A binder for this site on the MmcQ/YjbR family DNA-binding protein from a Verrucomicrobiota bacterium has to meet several kinds of chemistry at once. Strands present aromatic and aliphatic side chains, while the neighbouring loops carry arginines, acidic residues and exposed backbone. Covering the nonpolar surface can cost the polar groups their water, so the problem is to pack closely while supplying those groups with suitable partners.

Target sequence: MTTEALVEALRMRRPFKVTTADGRTFEVPHPEFAALTRSGRLLYVMLENDRTEALDVLLITGLEQEAPLPL

Starting binder, a helical minibinder of 86 residues: SSPPERAAERDIARILRKNGGSLRALRRPMKRVARKYPGVVTPDVTERAVTRVIKSPEEAEMYTAILTNQANLAEDELAEELAAAQ

This is the structural model for those sequences.
């Protein structure tokens, strides 16, 4: 996954979902619950109970973010 | 560093000392700091504050990333609020 795509998702105030190469899926209900390191190598995702996952950006294979419905 | 940057750095360090150990507890105080010092809470300011308090390099990298993202989101929200008020 490119760091640019992740940076854009983190700046939008909408939920997004990432999928890793091993098939795991991480739903991020708001971008404030995830963060990219300054190096761009790791994406931290905050889980329940103050736990975090550190995801290798090179192993992120999918990024889903719903477009807003037209009004 | 400028006086506002030093003030923001001190405030962030205080928040970490008071609430360290709970990432969720940092969210609202960090947004308040970012709004108090608009345009000042950069990744460099945040990293300096984090490294004053958190000595593990791996933990410091994580907290810097998380707090920087929270500050960026808070600044974006503030900019939208100001634009809407015009």
């Amino acid at each position: 996954m490119t760091t640019e795509a992740l940076v854009e998702a983190l700046r939008m105030r909408r939920p997004f979902k990432v999928t890793t190469a091993d098939g795991r899926t991480f739903e991020v209900p708001h971008p404030e619950f995830a963060a990219l390191t300054r190096s761009g190598r790791l994406l931290y995702v905050m889980l329940e109970n103050d736990r975090t996952e550190a995801l290798d950006v090179l192993l992120i294979t999918g990024l889903e973010q719903e477009a807003p419905l037209p009004l | 560093s400028s006086p506002p940057e030093r003030a923001a750095e001190r405030d962030i360090a205080r928040i970490l000392r008071k609430n360290g150990g709970s990432l969720r507890a940092l969210r609202r105080p960090m947004k308040r700091v970012a709004r108090k010092y608009p345009g000042v809470v950069t990744p460099d300011v945040t990293e300096r504050a984090v490294t004053r308090v958190i000595k593990s390099p791996e933990e410091a990298e994580m907290y810097t990333a998380i707090l920087t993202n929270q500050a960026n989101l808070a600044e974006d929200e503030l900019a939208e609020e100001l634009a809407a008020a015009q």

All structures here are computed, as is every verdict on whether binding strengthens, weakens or holds; nothing is measured. Each mutant is built on, and compared with, the baseline, meaning the best design so far. Replacements always refer to the binder.

## Mutant 1: A25K and M62F

With A25K and M62F together, the modelled interface improves. Position 25, in helix 2, has no persistent target contact as either residue. In helix 4, F62 lies against target Y44 and T52, as methionine did, and binder T64 and A65 gain packing on target R38 and Y44, respectively. Binder S22 and R24 give up hydrogen bonds to target D50 and L47. A rigid ring beside the tyrosine is a plausible source of the gain, although the replacements are not separated. Both enter the baseline.

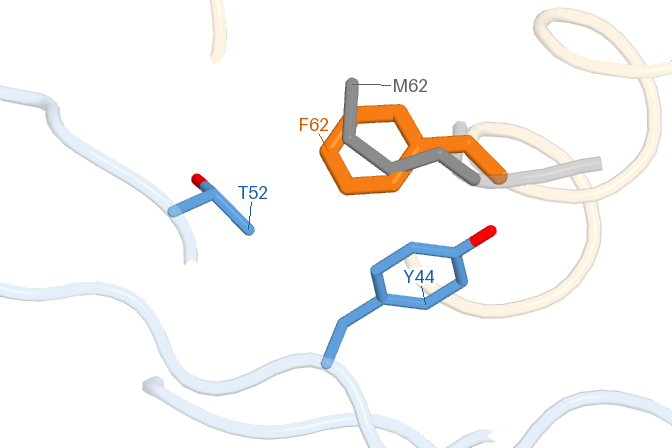
M62F beside target Y44 and T52, with the old side chain gray, the new one orange and target residues blue. Dashes in these pictures mark polar contacts in a single prediction; only those that persist from model to model count as bonds in the text.

## Mutant 2: N72W

N72W makes the modelled interface deteriorate. Both asparagine and tryptophan at this helix 4 position rest against target R11, so the much larger ring finds no new partner. The contacts offer no clear reason for the decline, and N72 stays.

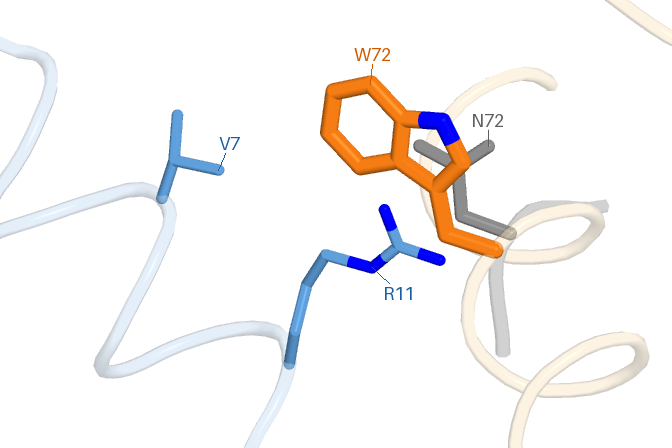
N72W with target V7 and R11.

## Mutant 3: D44K and F62M

The modelled interface deteriorates sharply when D44K is combined with F62M. In helix 3, D44 forms a salt bridge with target R38, whereas lysine brings a like charge and makes no lasting contact. M62 still reaches target Y44 and T52, but the packing gained by binder T64 and A65 disappears, as does that of binder P43 on target R38. Hydrogen bonds from binder S22 and R24 return. Charge reversal and removal of the ring may both contribute, and neither is kept.

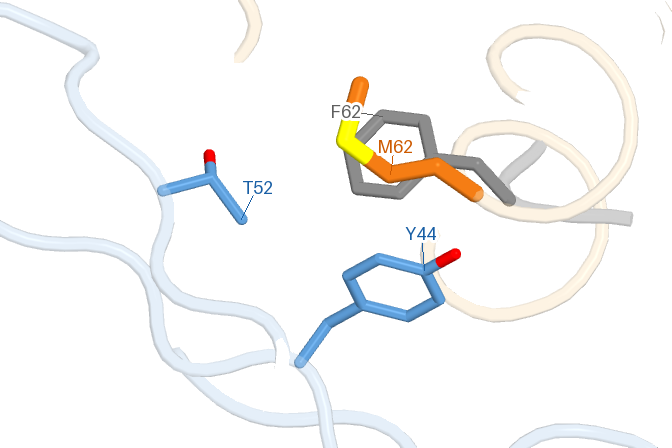
F62M with target Y44 and T52.

## Mutant 4: N69Q

Lengthening a helix 4 amide by N69Q improves the modelled interface. Asparagine hydrogen-bonds to the backbone of target P31 and A34 and touches A35. Glutamine keeps the P31 and A35 contacts, exchanges the A34 bond for one to the backbone of target L10, and also packs against L10. The extra methylene appears to let the amide span the gap between a target helix and loop. Q69 joins the baseline.

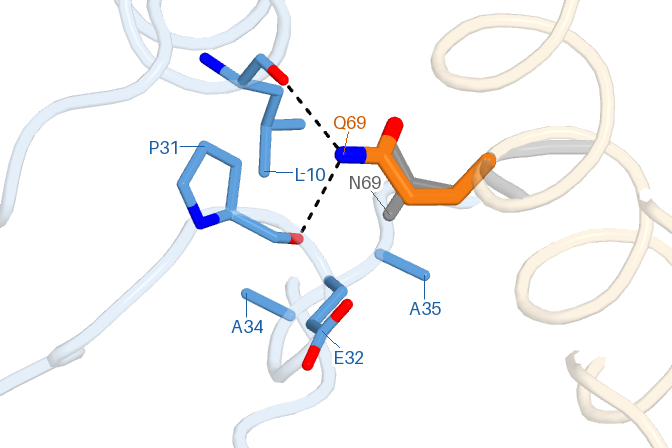
N69Q among target L10, P31, E32, A34 and A35.

## Mutant 5: E47W

Under E47W, the modelled interface deteriorates. The helix 3 glutamate forms a salt bridge with target R38, while tryptophan only lies against it. Rings can interact well with arginine, but here packing seems a poor substitute for a polar partner. E47 is retained.

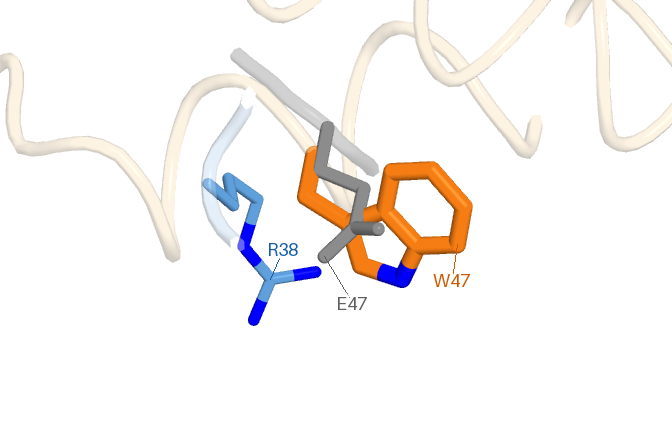
E47W beside target R38.

## Mutant 6: Q69W

Q69W causes a large deterioration of the modelled interface. No reliable bound arrangement is predicted, so the tryptophan's contacts cannot be described. The indole is probably too bulky for the space where glutamine bonds to the backbone of target L10 and P31. The baseline keeps Q69.

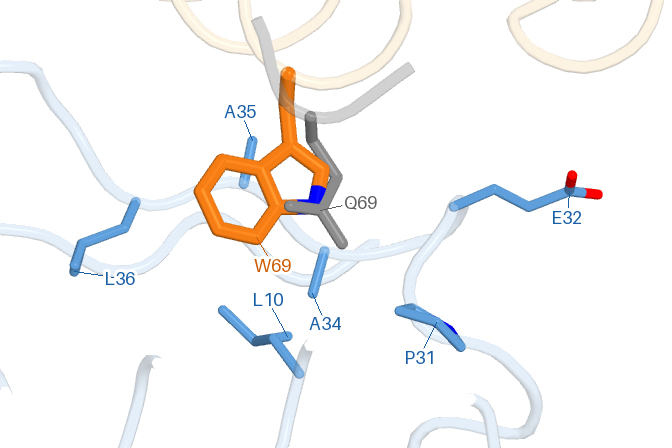
Q69W with target L10, P31, E32, A34, A35 and L36.

## Mutant 7: E47M and E61D

Pairing E47M with E61D leads the modelled interface to deteriorate markedly. Methionine trades the salt bridge with target R38 for simple packing. In helix 4, the shorter D61 still touches target T37. Losing a polar partner for the arginine fits the E47W result, but shortening residue 61 may also matter. Both replacements are discarded.

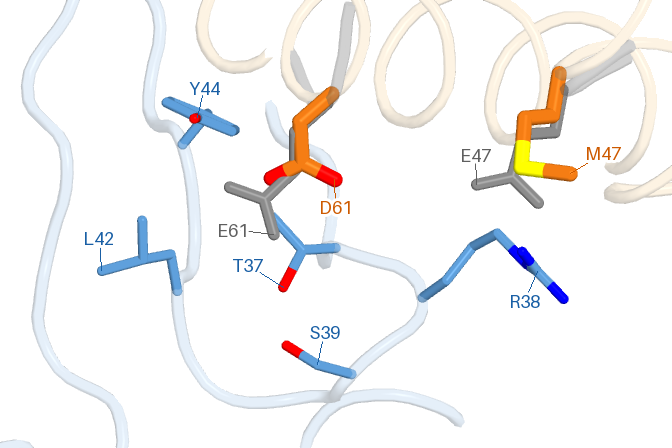
E61D and E47M near target T37, R38, S39, L42 and Y44.

## Mutant 8: E47Q

E47Q leaves the modelled interface essentially unchanged. A hydrogen bond to target R38 takes the place of the salt bridge. Set against tryptophan and methionine, this suggests that position 47 needs an oxygen to accept a hydrogen bond more than it needs a full charge, at least while binder D44 is present. The baseline stays as it is.

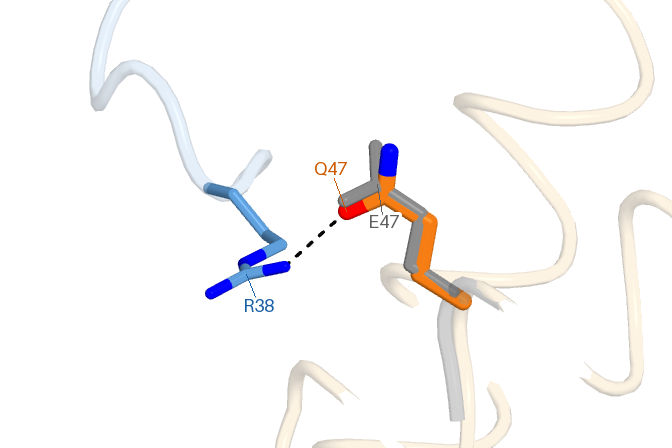
E47Q beside target R38.

## Mutant 9: P43A and L73W

A steep deterioration of the modelled interface follows P43A and L73W. In helix 3, alanine preserves the proline's contact with target R38. In helix 4, L73 sits on target P31 and E32, whereas tryptophan touches P31 and R13 and hydrogen-bonds to the L10 backbone. Binder E77 gains a salt bridge with target R13, but Q69 loses its own bond to target L10, and binder A65 and I66 leave target Y44 and M46. The indole may displace the helix, though an effect of removing proline cannot be excluded. Neither is adopted.

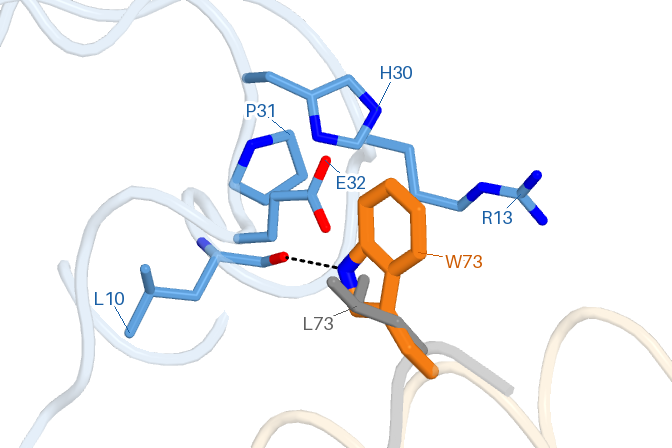
L73W with target L10, R13, H30, P31 and E32.

## Mutant 10: F62A

When F62A removes the ring, the modelled interface deteriorates. Alanine touches target Y44 but no longer reaches T52. Binder T64 loses target R38, and binder A65 loses target T37 and Y44. Hydrogen bonds gained by binder S22, R24 and E61 do not make up the difference. This single replacement supports the idea that F62 helps seat helix 4, and phenylalanine remains.

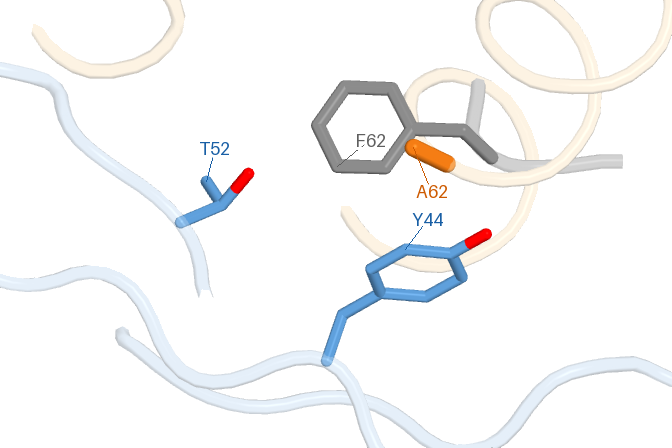
F62A with target Y44 and T52.

## Mutant 11: R27M

The modelled interface improves with R27M. The helix 2 arginine forms a salt bridge with target E32, while methionine packs against both E32 and F33. Binder K31 takes over the salt bridge, and binder L73 loses contact with target P31. The binder thus seems to gain nonpolar contact while still pairing the target's charge. M27 is carried forward.

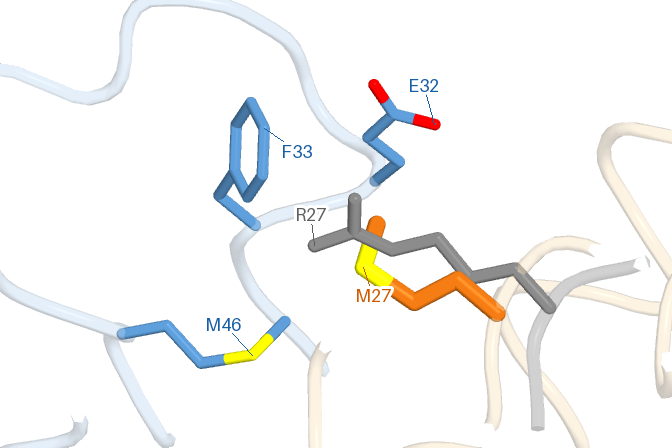
R27M near target E32, F33 and M46.

## Mutant 12: Q70N

Shortening a helix 4 amide through Q70N makes the modelled interface deteriorate. Glutamine hydrogen-bonds to the backbone of target E32, which asparagine only grazes. Binder I66 and L73 pick up target A35 and P31, while binder A65 loses target T37. As at position 69, reach probably matters, and Q70 is kept.

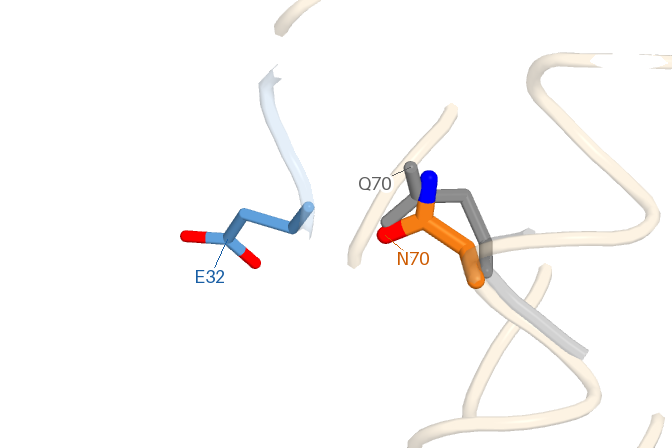
Q70N beside target E32.

## Mutant 13: E80S

After E80S, the modelled interface holds about steady. Serine, late in helix 4, gives up the salt bridge to target R13 and finds no regular partner, while binder L73 regains target P31. An ion pair at the edge of a site may be worth little when water competes for both charges. E80 stays in the baseline.

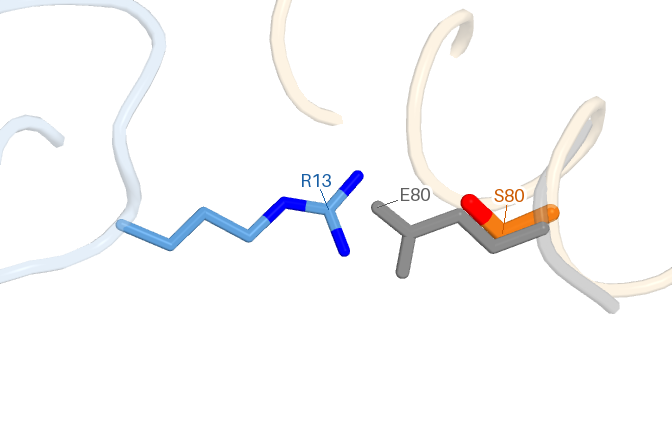
E80S near target R13.

## Mutant 14: D44W and E61H

D44W and E61H together cause the modelled interface to deteriorate severely. Tryptophan scarcely meets target R38, with which aspartate formed a salt bridge. Histidine loses the glutamate's packing on target T37, and binder A65 also leaves that threonine. Both replacements weaken contact with the same target loop, so their shares of the decline are unknown. The baseline takes neither.

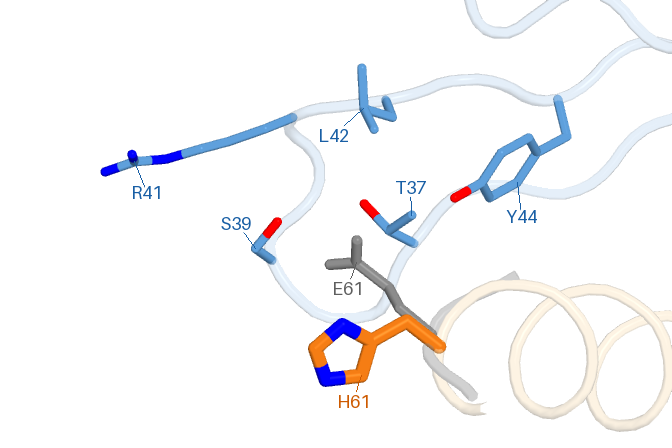
E61H with target T37, S39, R41, L42 and Y44.

## Mutant 15: L23P

Little changes in the modelled interface with L23P. Leucine packs against target M46, whereas proline only brushes M46 and D50, suggesting that this contact contributes little. The position lies near the start of helix 2, where proline is generally easier to accommodate than in mid-helix. L23 is retained.

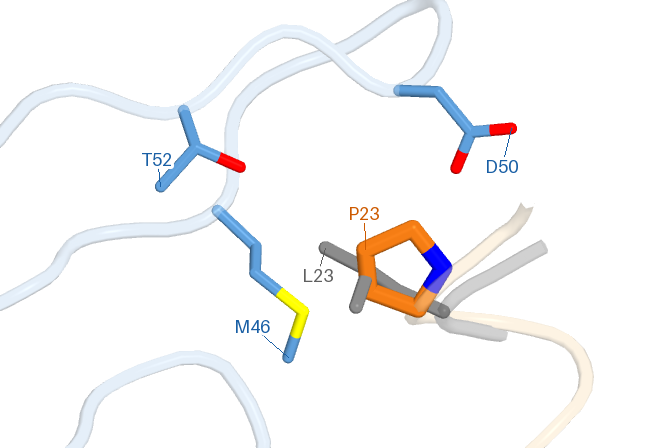
L23P near target M46, D50 and T52.

## Mutant 16: N72D and E80I

The combination of N72D and E80I has no appreciable effect on the modelled interface. N72 now has only marginal contact with target R11, and aspartate establishes no salt bridge there. Isoleucine gives up the ion pair with target R13 and hardly touches it, consistent with the tolerance of E80S. Neither replacement is carried forward.

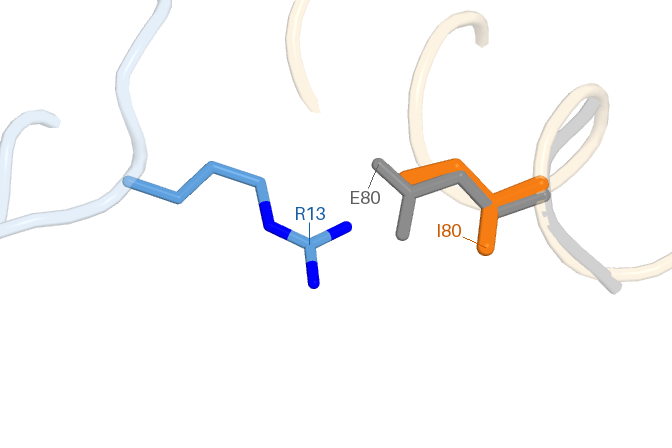
E80I near target R13.

## Mutant 17: E61F and Q69L

With E61F and Q69L, the modelled interface deteriorates greatly. The prediction yields no dependable complex from which to read new contacts. Leucine cannot make the side-chain hydrogen bonds that Q69 forms with the backbone of target L10 and P31, and phenylalanine may fit poorly beside target T37. Either could be responsible, and both are set aside.

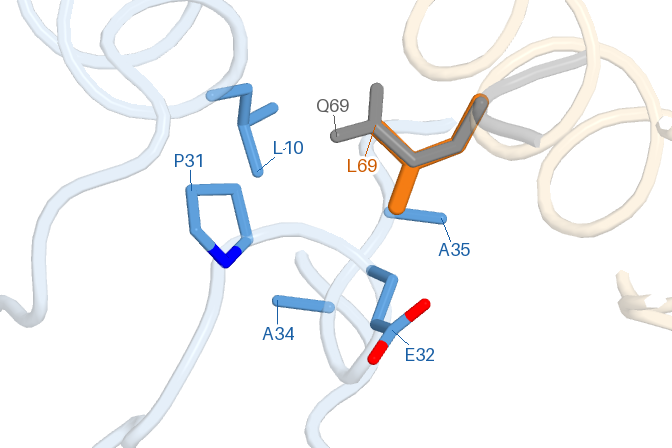
Q69L, laid onto the baseline's pose, with target L10, P31, E32, A34 and A35.

## Mutant 18: N19Y

N19Y leaves the modelled interface much as it was. Neither side chain at this helix 1 position makes sustained contact with the target, which probably explains the indifference, although binder L73 again reaches target P31. The baseline is unchanged.

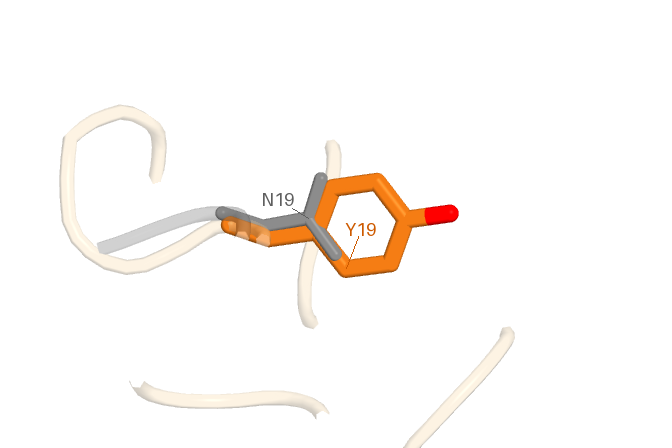
N19Y, with no target residue close enough to be drawn.

## The resulting design

The best design is mutant 11, which carries A25K, R27M, M62F and N69Q. Its interface is predicted with confidence and is greatly improved over the starting model.

Final binder: SSPPERAAERDIARILRKNGGSLRKLMRPMKRVARKYPGVVTPDVTERAVTRVIKSPEEAEFYTAILTQQANLAEDELAEELAAAQ

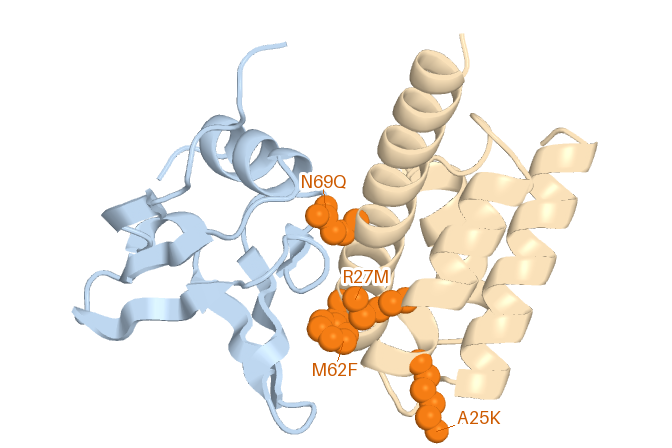
The final complex, with the target pale blue, the binder pale orange and side chains that differ from the start shown as orange spheres.

## What the target asks of a binder

Along binder helix 4, the predictions favor an aromatic ring at position 62 against target Y44 and T52, and glutamines at 69 and 70 to reach the backbone of target L10, P31 and E32. Asparagine does less well at either position. In helix 2 they favor methionine at 27 against target E32 and F33, with binder K31 supplying the countercharge. In helix 3 they favor polar partners for target R38: glutamate or glutamine at 47, and probably aspartate at 44, which was only replaced alongside other positions. Binder positions 19, 23 and 80 tolerate the replacements tried.

The predictions disfavor tryptophan at binder positions 47, 69 and 72, and trimming residue 62 to alanine. Every mutant that alters E61, or pairs P43A with L73W, also fares much worse, although those effects are not isolated. Overall, the models favor nonpolar packing on the target's aromatic residues, together with polar side chains long enough to reach R38 and the exposed backbone.